# Tuning an antibody against a thioredoxin family protein

The target is a thioredoxin family protein from Bacteroidota, possibly a single domain of it, and the binder is an antibody Fv.

Target sequence: MNWLELNSESELSEIEKISFAHPVVVFKHSTRCPVSVFAKKTFEREWKMPQDEFPVYLLDLLSFRSVSNAVAEKFNVIHQSPQLIVLQNGKVIYAESHEAISANDAAKAASATVS

Starting design: VH: QVQLVQSGAEVKKPGSSVKVSCKASGGTSRIYLIGWVRQAPGQGLEWVGSVVPSFGITNYARKFQGRVTITADKSSNIAYMELTSLRFEDTAVYYCARGNFKLGKSDDEYSYTGLAVWGQGTTVTVSS VL: QSALTQPPSASGSPGQSVTISCTGTYNDFEIPNFLSWYQQHAGKVPKLMIFEASKRASGVPDRFSGSKSGNTASLTVSGLQAEDEADYYCSSFNYELGIWVFGGGTKLTVL

Here is the predicted structure of the unmutated complex.
């Protein structure tokens, strides 16, 4: 899996624009949180969608706390960690955290709006 | 306080299988790890593998890949380790141990307690 | 064969300090929250001493301390006492390989 890095608030406008052409995945990750480590491994194992059709962004929220806060504010989603968010048309169509993160459910949400 | 109680000692022949159980009593952590660690006579501690039931993730040590299956039943609080194609070198005490994942002061400060609670060990002897 | 390297033995006199090293690769220590130390007296089950590289487990005296620098973890036992004579093991999780690892163990002798 090739993660795109989300490292600045200025990228959020671009991610929003991309979300009008493709569903966009944002994974909020803490590199020092064992729960987040296992959630990320589980997602990587189970995510099967093509990355050129479904961009996947990794947000290191310990290094980029202000970006994490901006995601929560801009897209009106309560922050949690780890958290998986799927954006489409500038809106959150899937948000889950901790052990509730499901790559399958996220993929279903992203695919349901294609037709 | 969590206690881990393992199934009793087993004597097995080479080529057979063993399934060791580990029952937890107590414990309230939503997210936990059950680890399996063995110790051959006179030797050090060796990881066999682990399961984190809430994530459905298992991790097996390379030397056991293909011969070990670790499962957990959350409803009964019992974990299992099954080792197949037993060899004389598999003679060891097999421990289960439990670590918890706990939310700290913020929602991104989950901690891992390490293997804080250990079962009593199950001696598996492989002998012809 | 262990993925983490520890000295096979260490020793000190009562009241002295001893440091036990545990060396691995970057990937063995990339996530220090999985780094832990265990004490095992002969014939007993292992006991957790240190977790998350430097935090003492409940009931562990503060003369036990853990640290990590680069790819080397250290357990320091100060004010050595006779009951500290035991085997000591480090453990971590290698995220890239998806495996848990132990060090080979260090037999600590109190002289």
């Amino acid at each position: 899996m090739n993660w795109l890095e989300l490292n600045s608030e200025s990228e959020l406008s671009e991610i929003e624009k991309i979300s009008f052409a493709h569903p966009v995945v944002v994974f909020k990750h803490s590199t020092r949180c064992p729960v987040s480590v296992f959630a990320k491994k589980t997602f990587e194992r189970e995510w099967k969608m093509p990355q050129d059709e479904f961009p996947v962004y990794l947000l290191d929220l310990l290094s980029f706390r202000s970006v994490s806060n901006a995601v929560a504010e801009k897209f009106n989603v309560i922050h949690q960690s780890p958290q998986l968010i799927v954006l489409q048309n500038g809106k959150v169509i899937y948000a889950e955290s901790h052990e509730a993160i499901s790559a399958n459910d996220a993929a279903k949400a992203a695919s349901a709006t294609v037709s | 306080q969590v206690q881990l109680v393992q199934s009793g000692a087993e004597v097995k022949k080479p080529g057979s299988s063993v399934k060791v159980s580990c029952k937890a009593s107590g414990g309230t952590s939503r997210i936990y790890l059950i680890g399996w660690v063995r110790q051959a006579p006179g030797q050090g501690l060796e990881w066999v593998g682990s399961v984190v039931p809430s994530f459905g993730i298992t991790n097996y040590a390379r030397k056991f890949q293909g011969r070990v299956t670790i499962t957990a039943d959350k409803s009964s609080n019992i974990a299992y380790m099954e080792l197949t194609s037993l060899r004389f070198e598999d003679t060891a005490v097999y421990y289960c141990a439990r670590g918890n994942f706990k939310l700290g002061k913020s929602d991104d400060e989950y901690s891992y307690t390490g293997l804080a609670v250990w079962g009593q060990g199950t001696t598996v002897t492989v002998s012809s | 064969q262990s993925a983490l390297t520890q000295p096979p033995s260490a020793s000190g006199s009562p009241g002295q300090s001893v440091t036990i090293s545990c060396t691995g690769t970057y990937n063995d220590f990339e996530i220090p929250n999985f780094l832990s130390w265990y004490q095992q007296h002969a014939g007993k089950v292992p006991k957790l001493m240190i977790f998350e590289a430097s935090k003492r487990a409940s009931g562990v005296p503060d003369r036990f301390s853990g640290s990590k620098s680069g790819n080397t973890a250290s357990l320091t036992v100060s004010g050595l006492q006779a009951e500290d004579e035991a085997d000591y093991y480090c453990s971590s999780f290698n995220y890239e390989l998806g495996i848990w690892v132990f060090g080979g163990g260090t037999k600590l002798t109190v002289l």

The starting antibody covers a helical patch including Pro34, Val35, Val37, Phe38 and Lys41, and nearby loop residues such as His98 and Glu99. Binder residues are marked HC (heavy chain) or LC (light chain), numbered sequentially along each chain; unmarked residues are the target's. No binder here has been made or tested, so all structures and binding effects are predictions. Each candidate is built on and compared with the working design, the best so far.

## HC valine 52 to methionine and aspartate 108 to leucine

Are these mutations tolerated without loss of affinity? No, predicted affinity falls, and the starting design stays. In CDR-H2, HC Val52 rests against Phe38; in CDR-H3, HC Asp108 hydrogen-bonds through backbone to Ser30 and forms a salt bridge with Arg65. Methionine is longer and leucine uncharged, but the candidate has no reliable pose to show which matters.

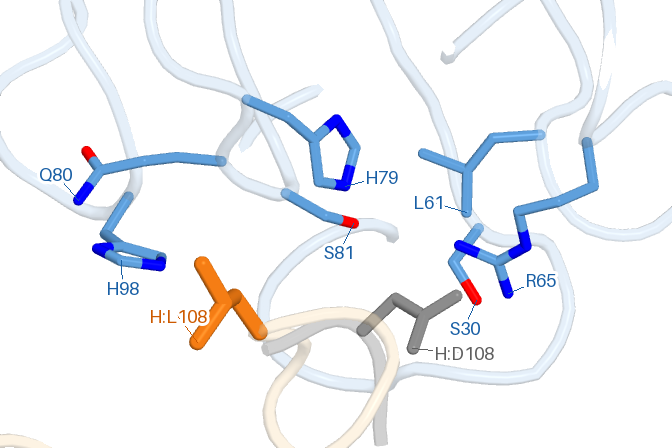
HC aspartate 108 to leucine, overlaid on the earlier pose near Ser30 and Arg65, with the old side chain gray, the new orange and target residues blue. These views use one predicted model apiece and draw its polar contacts as dashes; the text counts only contacts that most of the models share.

## HC isoleucine 31 to asparagine

Is complex formation favored or disfavored by this CDR-H1 mutation? Disfavored, in the model, so it is dropped. HC Ile31 packs against Val35 and Glu99, whereas polar asparagine keeps no steady contact. HC Arg30 and HC Ser54 also let go of Glu99. Despite new contacts elsewhere, this edge seems to need nonpolar support.

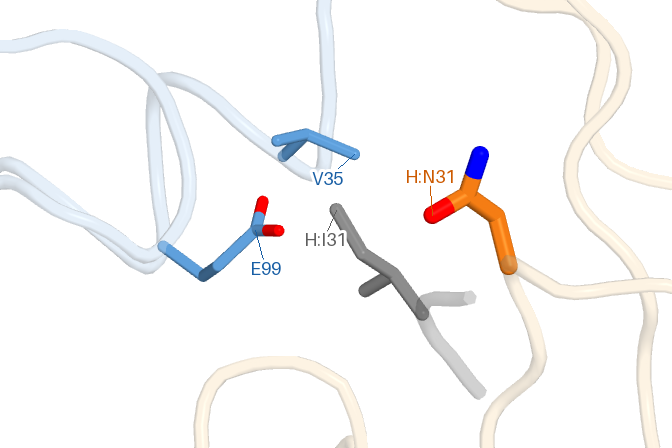
HC isoleucine 31 to asparagine, with Val35 and Glu99.

## HC phenylalanine 55 to asparagine

Any binding benefit from this CDR-H2 mutation? None; it is a predicted liability and is left behind. The ring lies against Val35, Phe38, Ala39, His98 and Glu99. Asparagine reaches only Glu99, hydrogen-bonding to its backbone, probably a poor trade for so much buried surface.

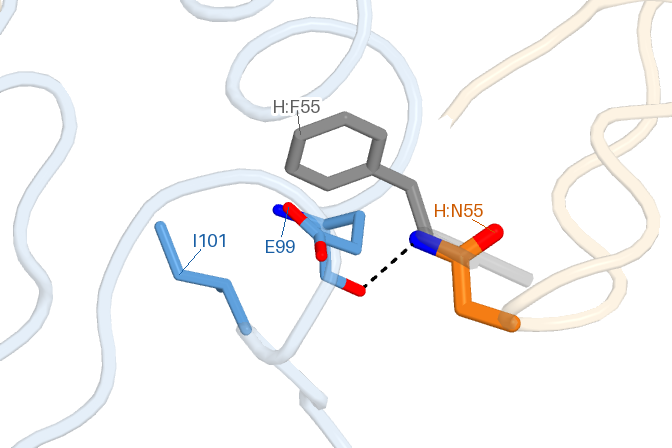
HC phenylalanine 55 to asparagine near Glu99 and Ile101, with the old binder overlaid on the new pose.

## HC glycine 56 to aspartate, LC leucine 97 to lysine and isoleucine 99 to threonine

Are these three tolerated? Yes, and predicted affinity even improves, making this the working design. HC Asp56 keeps glycine's backbone hydrogen bond to Arg45 and may complement its charge. HC Phe55 gains a backbone bond to Thr42, while LC Tyr95 loses a bond to Lys40. The two CDR-L3 positions become more polar, with no steady target contact before or after. No single mutation can take the credit.

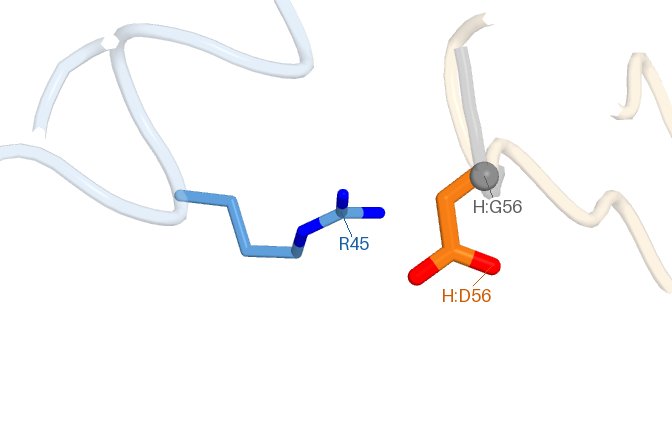
HC glycine 56 to aspartate, with Arg45.

## HC serine 54 to threonine, aspartate 56 to valine and isoleucine 57 to leucine

Does this CDR-H2 trio favor or disfavor the complex? It is predicted to disfavor it, and is set aside. HC Thr54 meets Glu99 as serine does, and HC 57 moves from Lys41 and Thr42 to Phe38 and Lys41. HC Val56 loses the Arg45 bond, making it a plausible culprit: branched valine may suit this loop's shape less than glycine or aspartate.

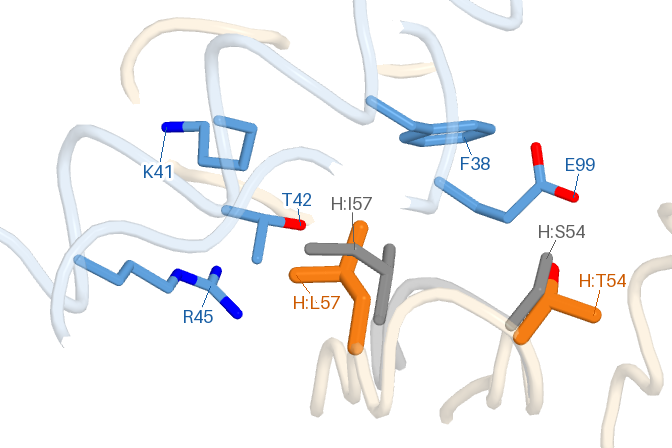
HC isoleucine 57 to leucine and serine 54 to threonine, with Phe38, Lys41, Thr42, Arg45 and Glu99.

## HC arginine 30 to threonine and phenylalanine 55 to tryptophan, LC tyrosine 95 to threonine

Do these bring any benefit? None; predicted binding is far worse, and the working design stands. They remove the charge that pairs with Glu99, enlarge the well-packed HC 55 ring and take away the LC ring lying on Val37. Crowding and lost packing are both possible, but no dependable pose emerges.

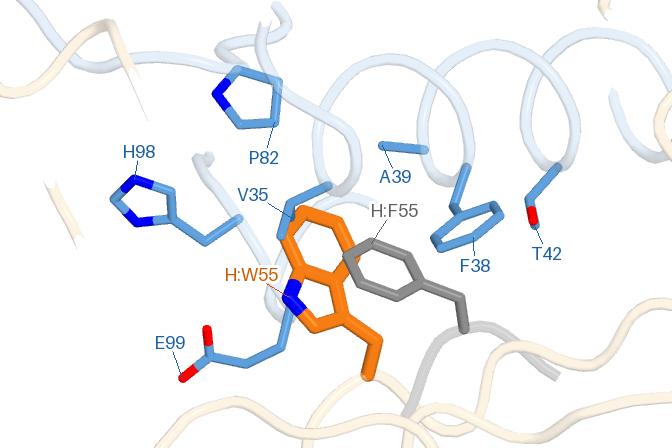
HC phenylalanine 55 to tryptophan, with Val35, Phe38, Ala39, His98 and Glu99.

## HC asparagine 59 to alanine and tyrosine 112 to valine

Can affinity withstand two smaller side chains? No, it drops sharply in the prediction, and neither is kept. HC Asn59 in CDR-H2 only grazes Lys41, and HC Tyr112 in CDR-H3 only brushes Pro34, yet the candidate has no trustworthy pose. Such faint contacts do not explain the loss; these residues may support the loops themselves.

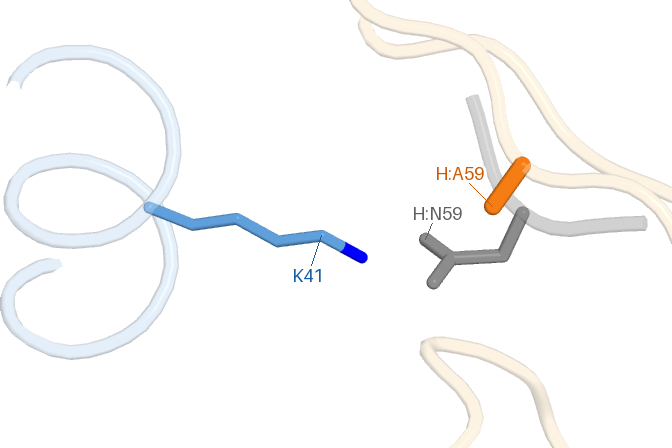
HC asparagine 59 to alanine, overlaid on the earlier pose beside Lys41.

## LC tryptophan 100 to leucine

Is the complex favored or disfavored by this CDR-L3 mutation? Favored, by prediction, and it joins the working design. Neither side chain holds a steady target contact, but HC Ile57 regains packing on Phe38. The effect is presumably indirect, with the smaller residue letting neighboring loops settle.

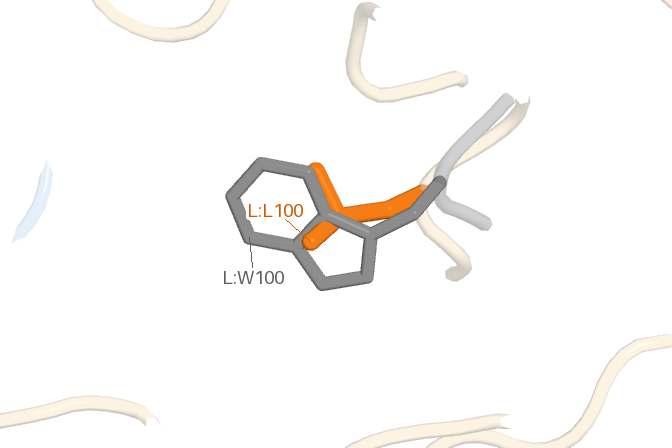
LC tryptophan 100 to leucine, with no target residue near enough to draw.

## HC isoleucine 57 to leucine, LC glycine 98 to isoleucine

Any binding benefit from this pair? Yes, a predicted benefit, and both carry forward. HC Leu57 adds Lys41 to its Phe38 contact. Where glycine merely skims Lys41, LC Ile98 packs against Phe38. LC Tyr95 also reaches Phe38 and bonds to the Thr31 backbone, and LC Glu96 gains a backbone bond to Lys41, though HC Phe101 leaves Val35. Enclosing Phe38 in nonpolar side chains likely helps, but neither mutation is tried alone.

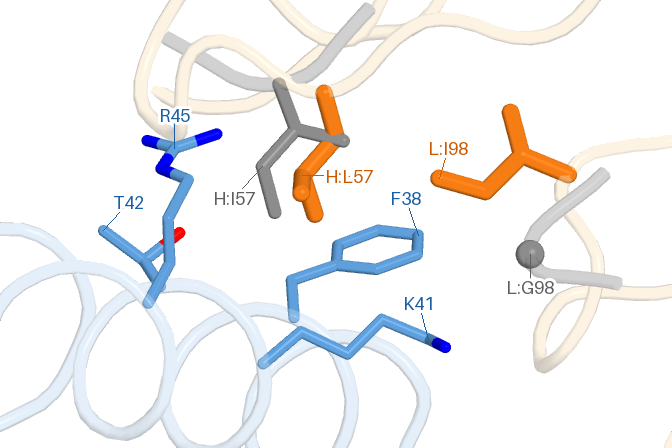
HC isoleucine 57 to leucine and LC glycine 98 to isoleucine, with Phe38, Lys41, Thr42 and Arg45.

## LC glutamate 96 to asparagine

Is this CDR-L3 mutation tolerated? Yes, with predicted affinity about unchanged, so the working design keeps glutamate. Both residues make the backbone hydrogen bond to Lys41, suggesting that the negative charge adds little.

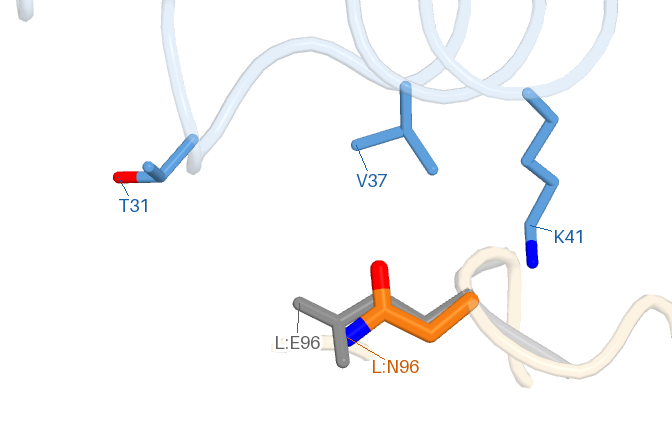
LC glutamate 96 to asparagine, with Thr31, Val37 and Lys41.

## HC arginine 30 to asparagine

Is complex formation favored or disfavored here? Neither, in the model, and arginine stays. Its packing and salt bridge with Glu99 give way to a glancing touch. Water competes for exposed charges, which may explain why the bridge is worth so little.

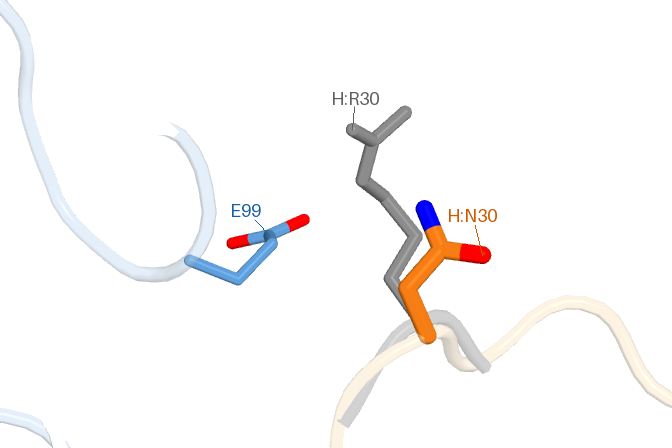
HC arginine 30 to asparagine, with Glu99.

## HC arginine 30 to asparagine, LC tyrosine 95 to leucine and isoleucine 98 to glutamate

Any benefit from this combination? None; it is a large predicted liability and is discarded. HC Asn30, here hydrogen-bonded to Glu99, is neutral alone, which points to the LC mutations. LC Leu95 loses tyrosine's Thr31 bond and its packing on Pro34, Val37 and Phe38. LC Glu98 leaves Phe38 for a salt bridge with Lys41, apparently no substitute for the nonpolar cover.

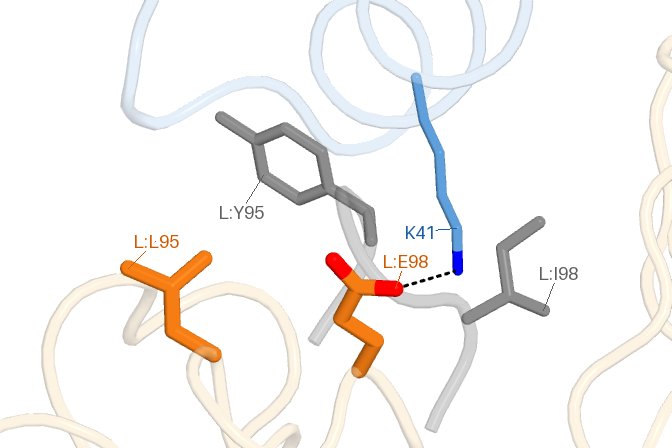
LC tyrosine 95 to leucine and isoleucine 98 to glutamate near Lys41, with the old binder overlaid on the new pose.

## HC aspartate 56 to glycine, LC isoleucine 98 to methionine

Does affinity hold up with this pair? No, modelled affinity declines, and the working design remains. Glycine keeps the Arg45 backbone bond, but LC Met98 lies on Val37 and Lys41 instead of Phe38. The pose shifts, and LC Tyr95 loses Thr31 and Pro34. Either a looser HC loop or the flexible methionine could be responsible.

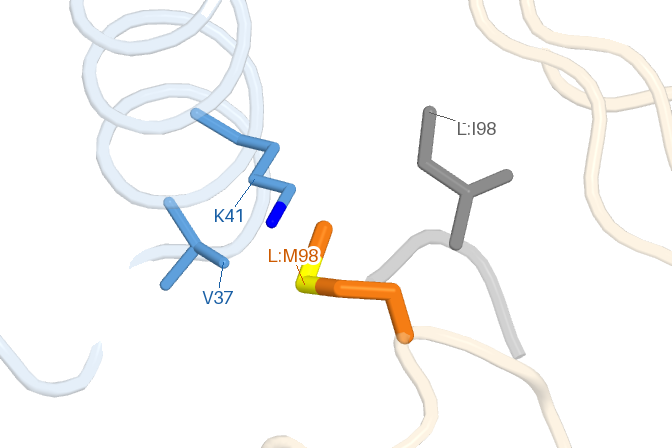
LC isoleucine 98 to methionine near Val37 and Lys41, with the old binder overlaid on the new pose.

## HC aspartate 108 to glutamate, LC phenylalanine 34 to tyrosine and tyrosine 95 to phenylalanine

Do these favor or disfavor the complex? Neither; predicted binding is about the same, and they are not adopted. HC Glu108 forms a salt bridge with Arg65, which aspartate now scarcely reaches, while HC Asp107 loses its bond to His79. In CDR-L1, LC 34 stays on Pro34. LC Phe95 gives up the Thr31 bond but keeps its packing and adds Arg32, suggesting the ring matters more than the hydroxyl.

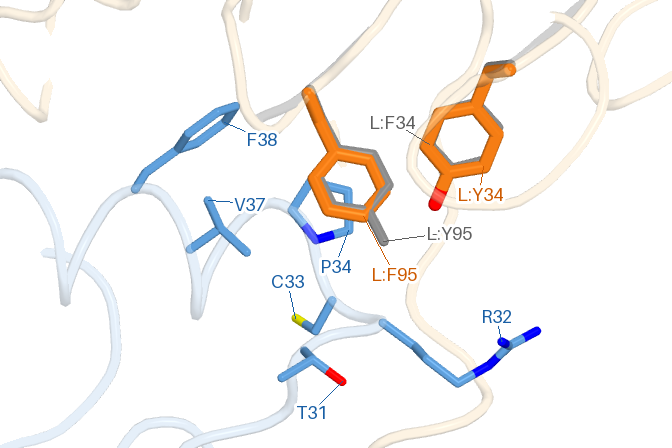
LC tyrosine 95 to phenylalanine and phenylalanine 34 to tyrosine, with Thr31, Arg32, Pro34, Val37 and Phe38.

## The final design and what the target wants

The best design overall carries HC Asp56 and Leu57 with LC Lys97, Ile98, Thr99 and Leu100. Its modelled interface is confident, and its predicted binding is far better than at the start.

Final design: VH: QVQLVQSGAEVKKPGSSVKVSCKASGGTSRIYLIGWVRQAPGQGLEWVGSVVPSFDLTNYARKFQGRVTITADKSSNIAYMELTSLRFEDTAVYYCARGNFKLGKSDDEYSYTGLAVWGQGTTVTVSS VL: QSALTQPPSASGSPGQSVTISCTGTYNDFEIPNFLSWYQQHAGKVPKLMIFEASKRASGVPDRFSGSKSGNTASLTVSGLQAEDEADYYCSSFNYEKITLVFGGGTKLTVL

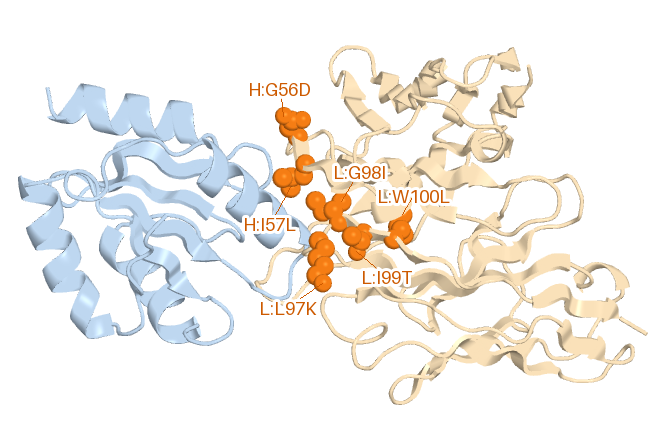
The final complex, with the target pale blue, the binder pale orange and side chains that differ from the start as orange spheres.

The predictions favor nonpolar cover over Pro34, Val35, Val37 and Phe38: phenylalanine at HC 55, isoleucine at HC 31 and an aromatic ring at LC 95, with HC Leu57 and LC Ile98 together closing around Phe38. Away from the target, LC 100 does better as leucine than tryptophan.

At the rim, the favored design keeps backbone bonds from HC Asp56 to Arg45 and LC 96 to Lys41, while HC Asp107 engages Ser30, Arg65 and His79. The charges at HC 30 and LC 96 each appear dispensable. The predictions argue against trading hydrophobic packing for isolated polar contacts, and against shrinking HC Asn59 and Tyr112 together, however little they touch the target.